The binder covered a mostly helical, largely hydrophobic surface on its target, an extradiol ring-cleavage dioxygenase LigAB LigA subunit domain-containing protein from candidate-phyla bacteria. The site ran from an arginine near the start of the chain to a tryptophan near its end.

Target sequence: MDLLGFRDLVGRVMTDPDFLDELVRDPGATLADYVLSDDERAMVVQALGRVGQAPTAERARAAKAVLMKRWAM

Starting nanobody: QVKLEESGGGLVQAGRSLRLSCAASEHLLSLFAIGWFRQAPGKERESVAVIFNVPGFTSYADSVKGRFTISRDNAKKTLYLQMNSLKPEDTAVYYCAAQKTFNPSDRSWGQGTQVTVSS

Residues are numbered sequentially along each chain, not by an antibody scheme. In the starting design, all three CDR loops and part of the framework gathered around target W71. CDR1 also reached target F6 and R7, CDR2 stretched across to M14, K64, L67 and M68, and CDR3 met M43 and R70.

Every structure and binding outcome here was computed, and none was checked by experiment. A script chose the mutations, making each mutant from the best design so far.

## Mutant 1: N53T

There was reason to expect that N53T made binding neither stronger nor weaker. The CDR2 asparagine had only grazed target R7, whereas threonine formed a hydrogen bond with it. An exposed arginine can bond just as readily with water, which may be why the new bond earned little. N53 stayed.

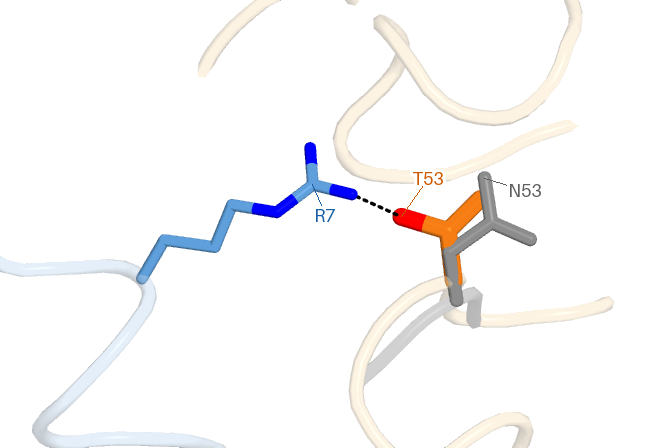
N53T beside target R7, with the old side chain in gray, the new one in orange and the target in blue. Each close-up shows one of several predicted models, with close polar atoms joined by dashes; only those that persist from model to model count as bonds in the text.

## Mutant 2: A97F and N103H

Set against the best design so far, A97F with N103H was predicted to bind far more weakly. In CDR3, A97 had rested against target W71, while N103 had no consistent partner. The mutant could not be placed reliably on the target, so its contacts were unknown. Phenylalanine may have crowded the tryptophan, but neither mutation was tested alone. Both were dropped.

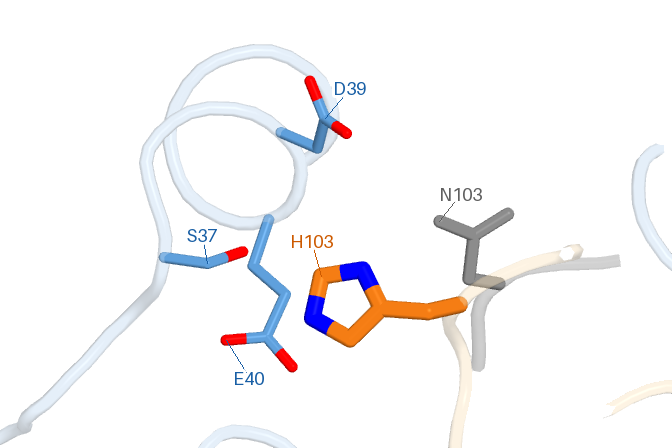
N103H near target S37, D39 and E40, with the mutant laid onto the earlier design's pose.

## Mutant 3: V54S and Q99E

With V54S and Q99E, predicted binding stayed put. Serine in CDR2 kept valine's contact with target R7 and added a hydrogen bond to its backbone. Glutamate in CDR3 stayed against target W71 and formed a salt bridge with R70.

However, binder R107 lost its hydrogen bond to the R70 backbone and sat close to that residue's like charge, and binder F102 exchanged target D39 and E40 for L67. Gains and losses may have cancelled. Neither mutation was kept.

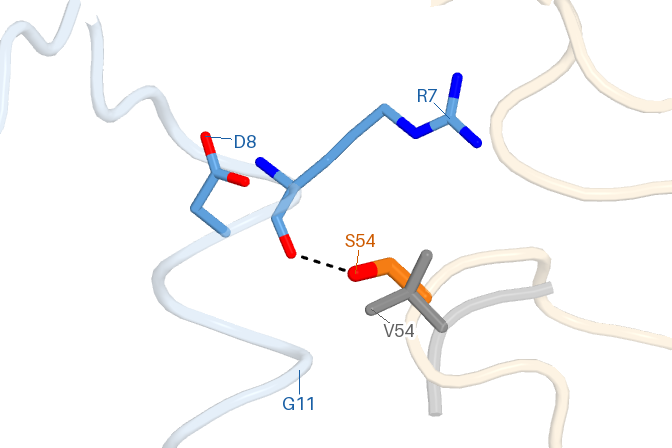
V54S with target R7, D8 and G11.

## Mutant 4: V50G

Compared with the best design so far, the binder carrying V50G showed a loss of predicted affinity. This CDR2 valine had nestled against target M68 and W71. Glycine, with no side chain, left only a faint contact with W71 and probably opened a gap in the hydrophobic packing. V50 stayed.

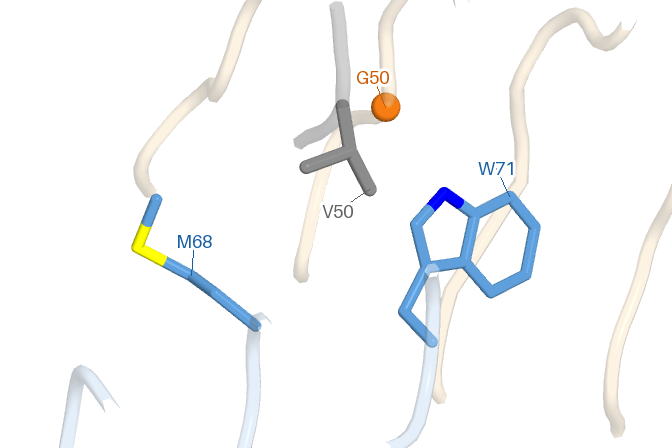
V50G with target M68 and W71.

## Mutant 5: P55A

After P55A, the binder was predicted to hold the target more tightly. Proline in CDR2 had touched target M14 and T15, and alanine kept only M14, so the contacts did not explain the gain. Proline's ring restricts the backbone, and removing it may have let the loop settle more comfortably. P55A was carried forward.

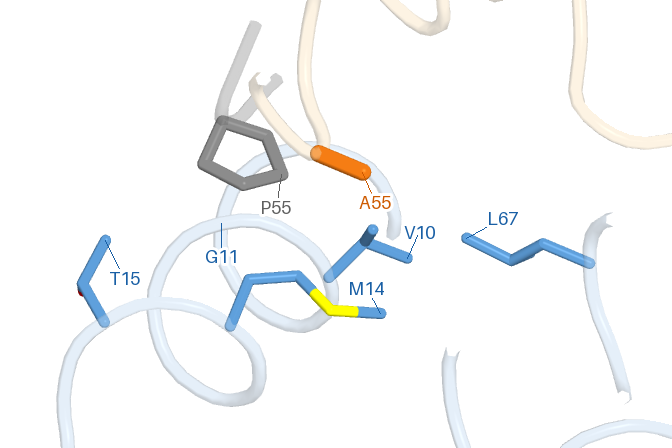
P55A with target V10, G11, M14, T15 and L67.

## Mutant 6: F32I and F57H

F32I and F57H together could be expected to make binding far weaker. F32 in CDR1 had lain against target F6, V10 and L67, but isoleucine met R7 instead. F57 in CDR2 had covered target K64, L67 and M68, while the more polar histidine met only M14. Both positions thus gave up their hydrophobic partners, though the cost could not be divided between them. The pair was discarded.

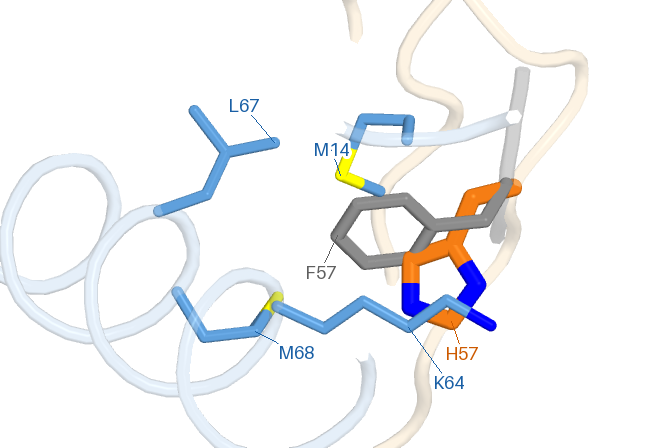
F57H with target M14, K64, L67 and M68.

## Mutant 7: A97V

A97V and the best design so far came out equivalent in predicted binding. Valine touched target W71 just as alanine had. This CDR3 position apparently had room for a slightly larger side chain without benefiting from it, and A97 stayed.

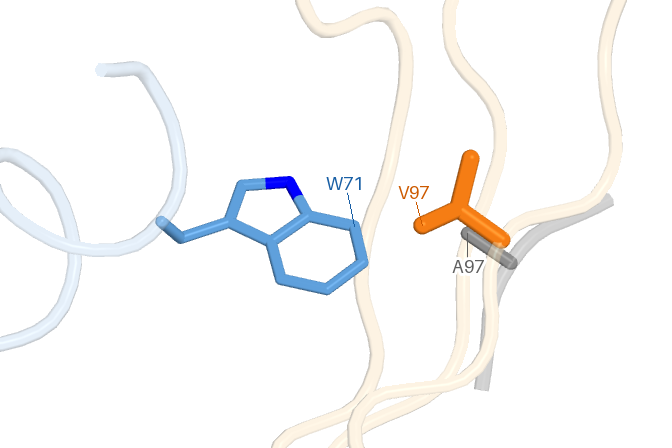
A97V with target W71.

## Mutant 8: I34T and V54Y

With I34T and V54Y, predicted binding went up. Position 34 in CDR1 only brushed target W71, before and after. In CDR2, tyrosine kept valine's contacts with target R7 and V10 and extended to F6, while binder N103 picked up target M43.

A broad aromatic ring can lie against both an arginine and hydrophobic neighbors, making tyrosine the likelier contributor, although this mutant alone could not show that. Both mutations were carried forward alongside P55A.

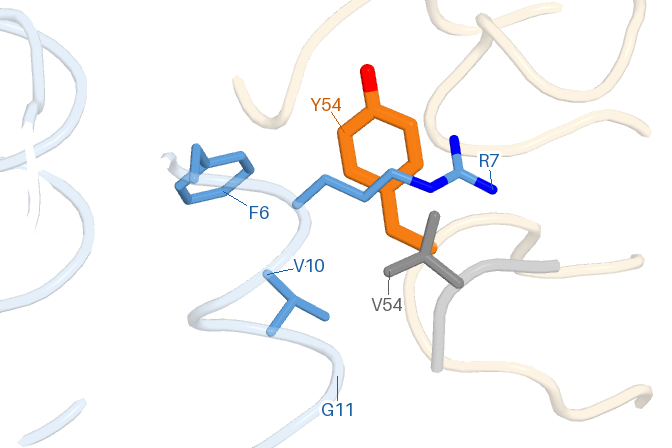
V54Y with target F6, R7, V10 and G11.

## Mutant 9: F57L

Relative to the best design so far, the F57L binder showed a large loss of predicted affinity. By now F57 spanned target M14, K64, L67 and M68, and leucine retained only K64. Being hydrophobic was evidently not enough: the ring's reach and flat face probably let it bridge these residues. F57 stayed.

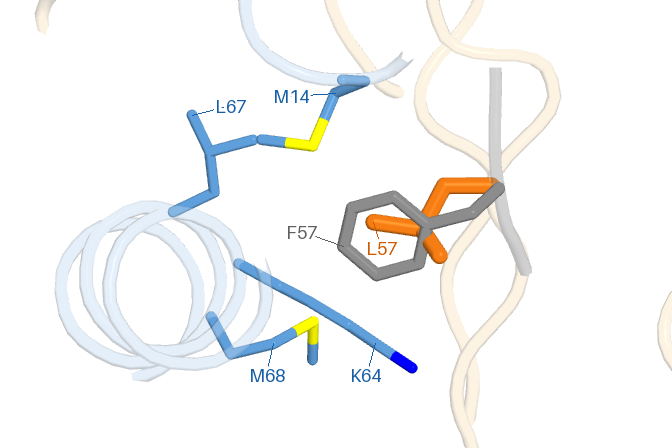
F57L with target M14, K64, L67 and M68.

## Mutant 10: N53D

After N53D, the modelled binder held the target more loosely. A negative charge near target R7 might have seemed attractive, but aspartate formed no salt bridge and lost even asparagine's glancing contact. Binder Y54 gained a hydrogen bond to R7, while binder F57 lost target M14, hinting at an unhelpful shift in CDR2. The mutation was dropped.

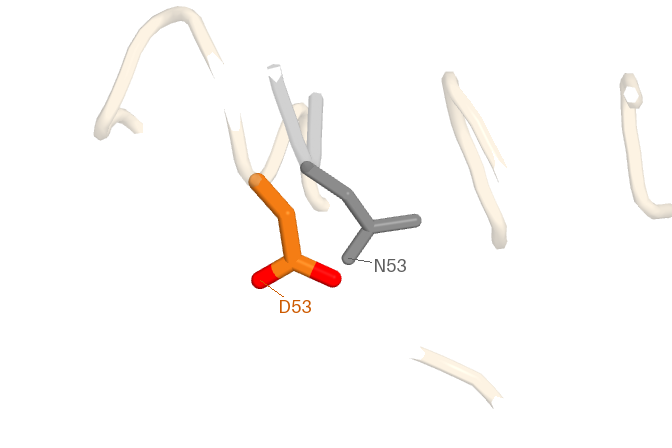
N53D, with no target residue close enough to be drawn.

## Mutant 11: Y54V and A55P

There was reason to expect that Y54V with A55P made binding far weaker. These mutations restored the starting CDR2 while leaving T34 in place. Valine kept target R7 but lost F6 and V10. Proline still touched target M14, though binder F57 no longer did. Either reversal could have contributed, and neither was kept.

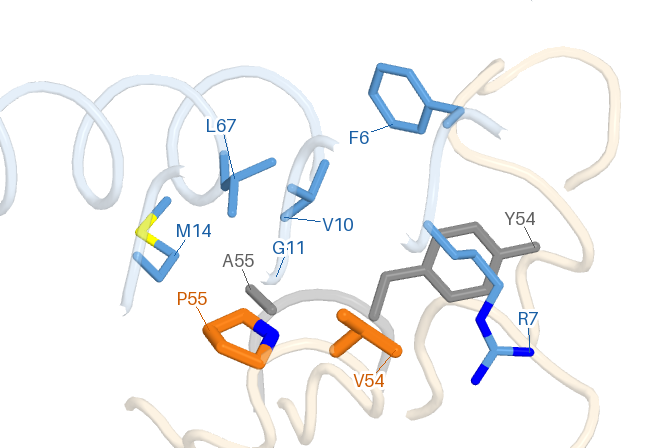
Y54V and A55P with target F6, R7, V10, G11, M14 and L67.

## Mutant 12: Y54G and F57L

Against the best design so far, Y54G with F57L was computed to bind far more weakly. Glycine merely skimmed target R7 and G11, where tyrosine had covered F6, R7 and V10. Leucine held target M14 and K64 but lost L67 and M68, and binder F32 also lost L67. Removing both rings probably stripped away much of CDR2's packing. The pair was dropped.

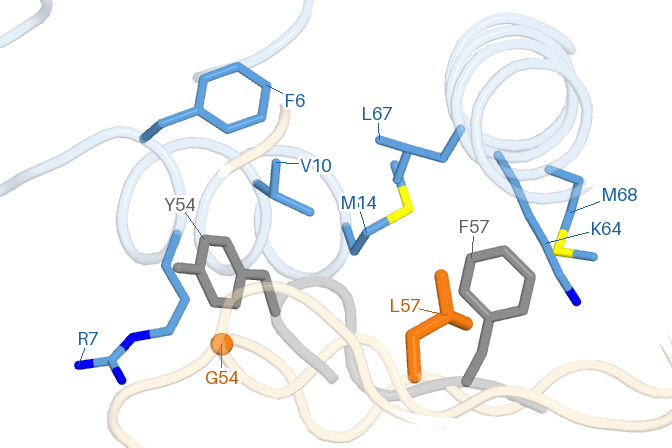
F57L and Y54G with target F6, R7, V10, M14, K64, L67 and M68.

## Mutant 13: Y54V

With Y54V alone, predicted binding fell steeply. Valine still touched target R7 and V10 but could not reach F6. Because binder T34 remained, this isolated the tyrosine's value in this design and suggested that its larger surface and reach mattered. Y54 stayed.

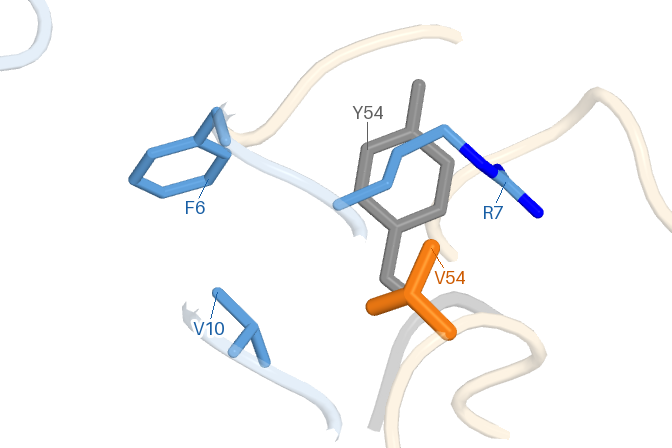
Y54V with target F6, R7 and V10.

## Mutant 14: S59L

In comparison with the best design so far, the binder carrying S59L lost predicted affinity. Both serine and leucine at this CDR2 position touched target M68, but with leucine present, binder V50 and F52 lost their contacts with that methionine. The bulkier side chain may have displaced useful packing by its neighbors. S59 stayed.

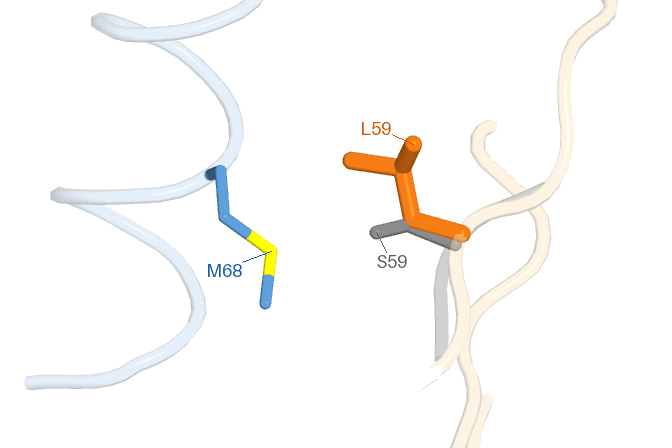
S59L with target M68.

## Mutant 15: A55P

After A55P, the binder was expected to grip the target far more loosely. Proline kept target M14 and added V10, but binder Y54 lost V10 and binder F32 lost target F6. As before, proline touched more of the target than alanine yet fared worse, consistent with its rigid ring holding nearby residues out of position. A55 stayed.

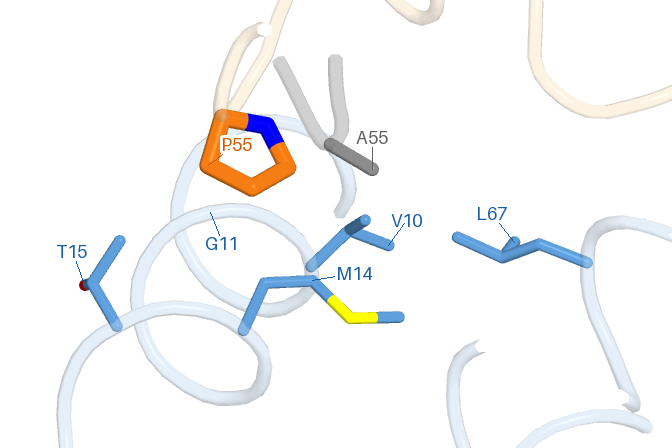
A55P with target V10, G11, M14, T15 and L67.

## Mutant 16: Y54V and A55G

Y54V with A55G could be expected to weaken binding greatly. Valine again lost target F6, and glycine replaced alanine's contact with target M14 with only a light touch on G11 and M14. Since Y54V alone had already caused a large predicted loss, glycine's own effect remained uncertain. Neither mutation was kept.

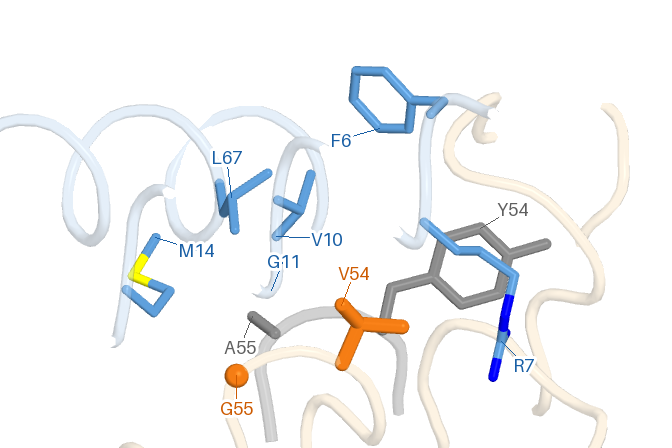
Y54V and A55G with target F6, R7, V10, G11, M14 and L67.

## Mutant 17: A33G

Next to the best design so far, A33G was weaker in predicted binding. The CDR1 alanine had sat against target W71, which glycine scarcely reached. Even a methyl group seemed to matter around this tryptophan, although added backbone flexibility could also have played a part. A33 stayed.

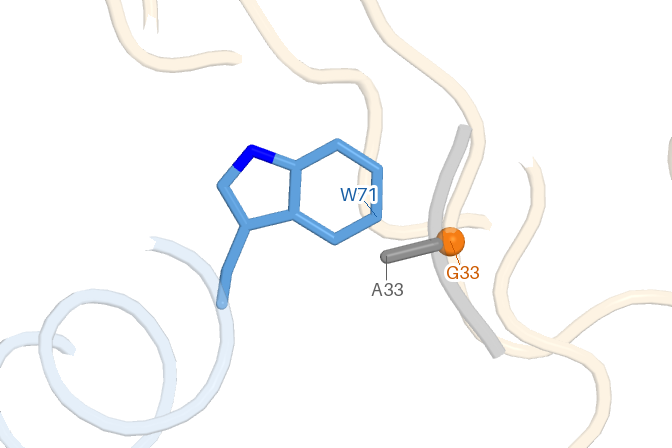
A33G with target W71.

## The resulting design

The best design overall was mutant 8, carrying I34T, V54Y and P55A. It was predicted to bind far better than the starting nanobody, with moderate confidence in its modelled interface.

Final sequence: QVKLEESGGGLVQAGRSLRLSCAASEHLLSLFATGWFRQAPGKERESVAVIFNYAGFTSYADSVKGRFTISRDNAKKTLYLQMNSLKPEDTAVYYCAAQKTFNPSDRSWGQGTQVTVSS

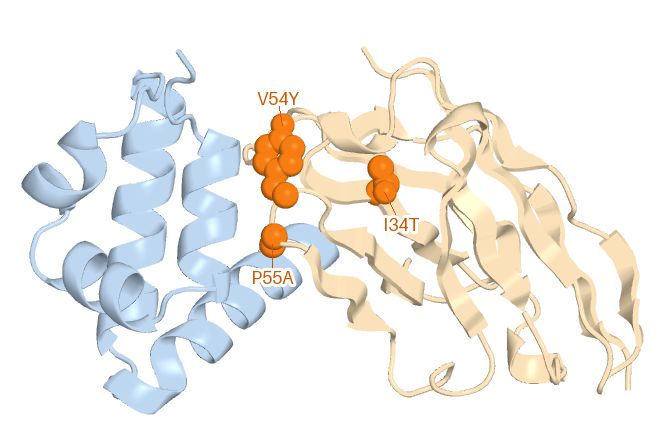
The whole final complex, with the target in pale blue, the binder in pale orange and the side chains that differ from the start as orange spheres.

## What this target wants from a binder

The predictions favored a snug enclosure for target W71, built from binder A33, F37, V50, F52, A97, Q99 and R107. Modest hydrophobic side chains suited positions 33, 50 and 97, with alanine and valine equivalent at 97. Binder S47 and R107 supplied hydrogen bonds to W71, and F102 covered target F6, M43, L67 and R70, though these binder positions were never varied.

Across the neighboring helices, the predictions favored aromatic rings in CDR2: tyrosine at 54 over target F6, R7 and V10, and phenylalanine at 57 across target M14, K64, L67 and M68. Alanine suited position 55, and a small serine suited 59. Binder F32 also covered hydrophobic surface, but its contribution, like that of T34, was never isolated.

They disfavored glycine at binder positions 33 and 50, aspartate at 53, proline at 55, leucine at 59, and swapping the rings at 54 or 57 for smaller aliphatic side chains. Mutants that added hydrogen bonds or a salt bridge to the target's arginines brought no predicted gain. On this surface, the models favored well-fitted hydrophobic and aromatic packing that left neighboring contacts intact.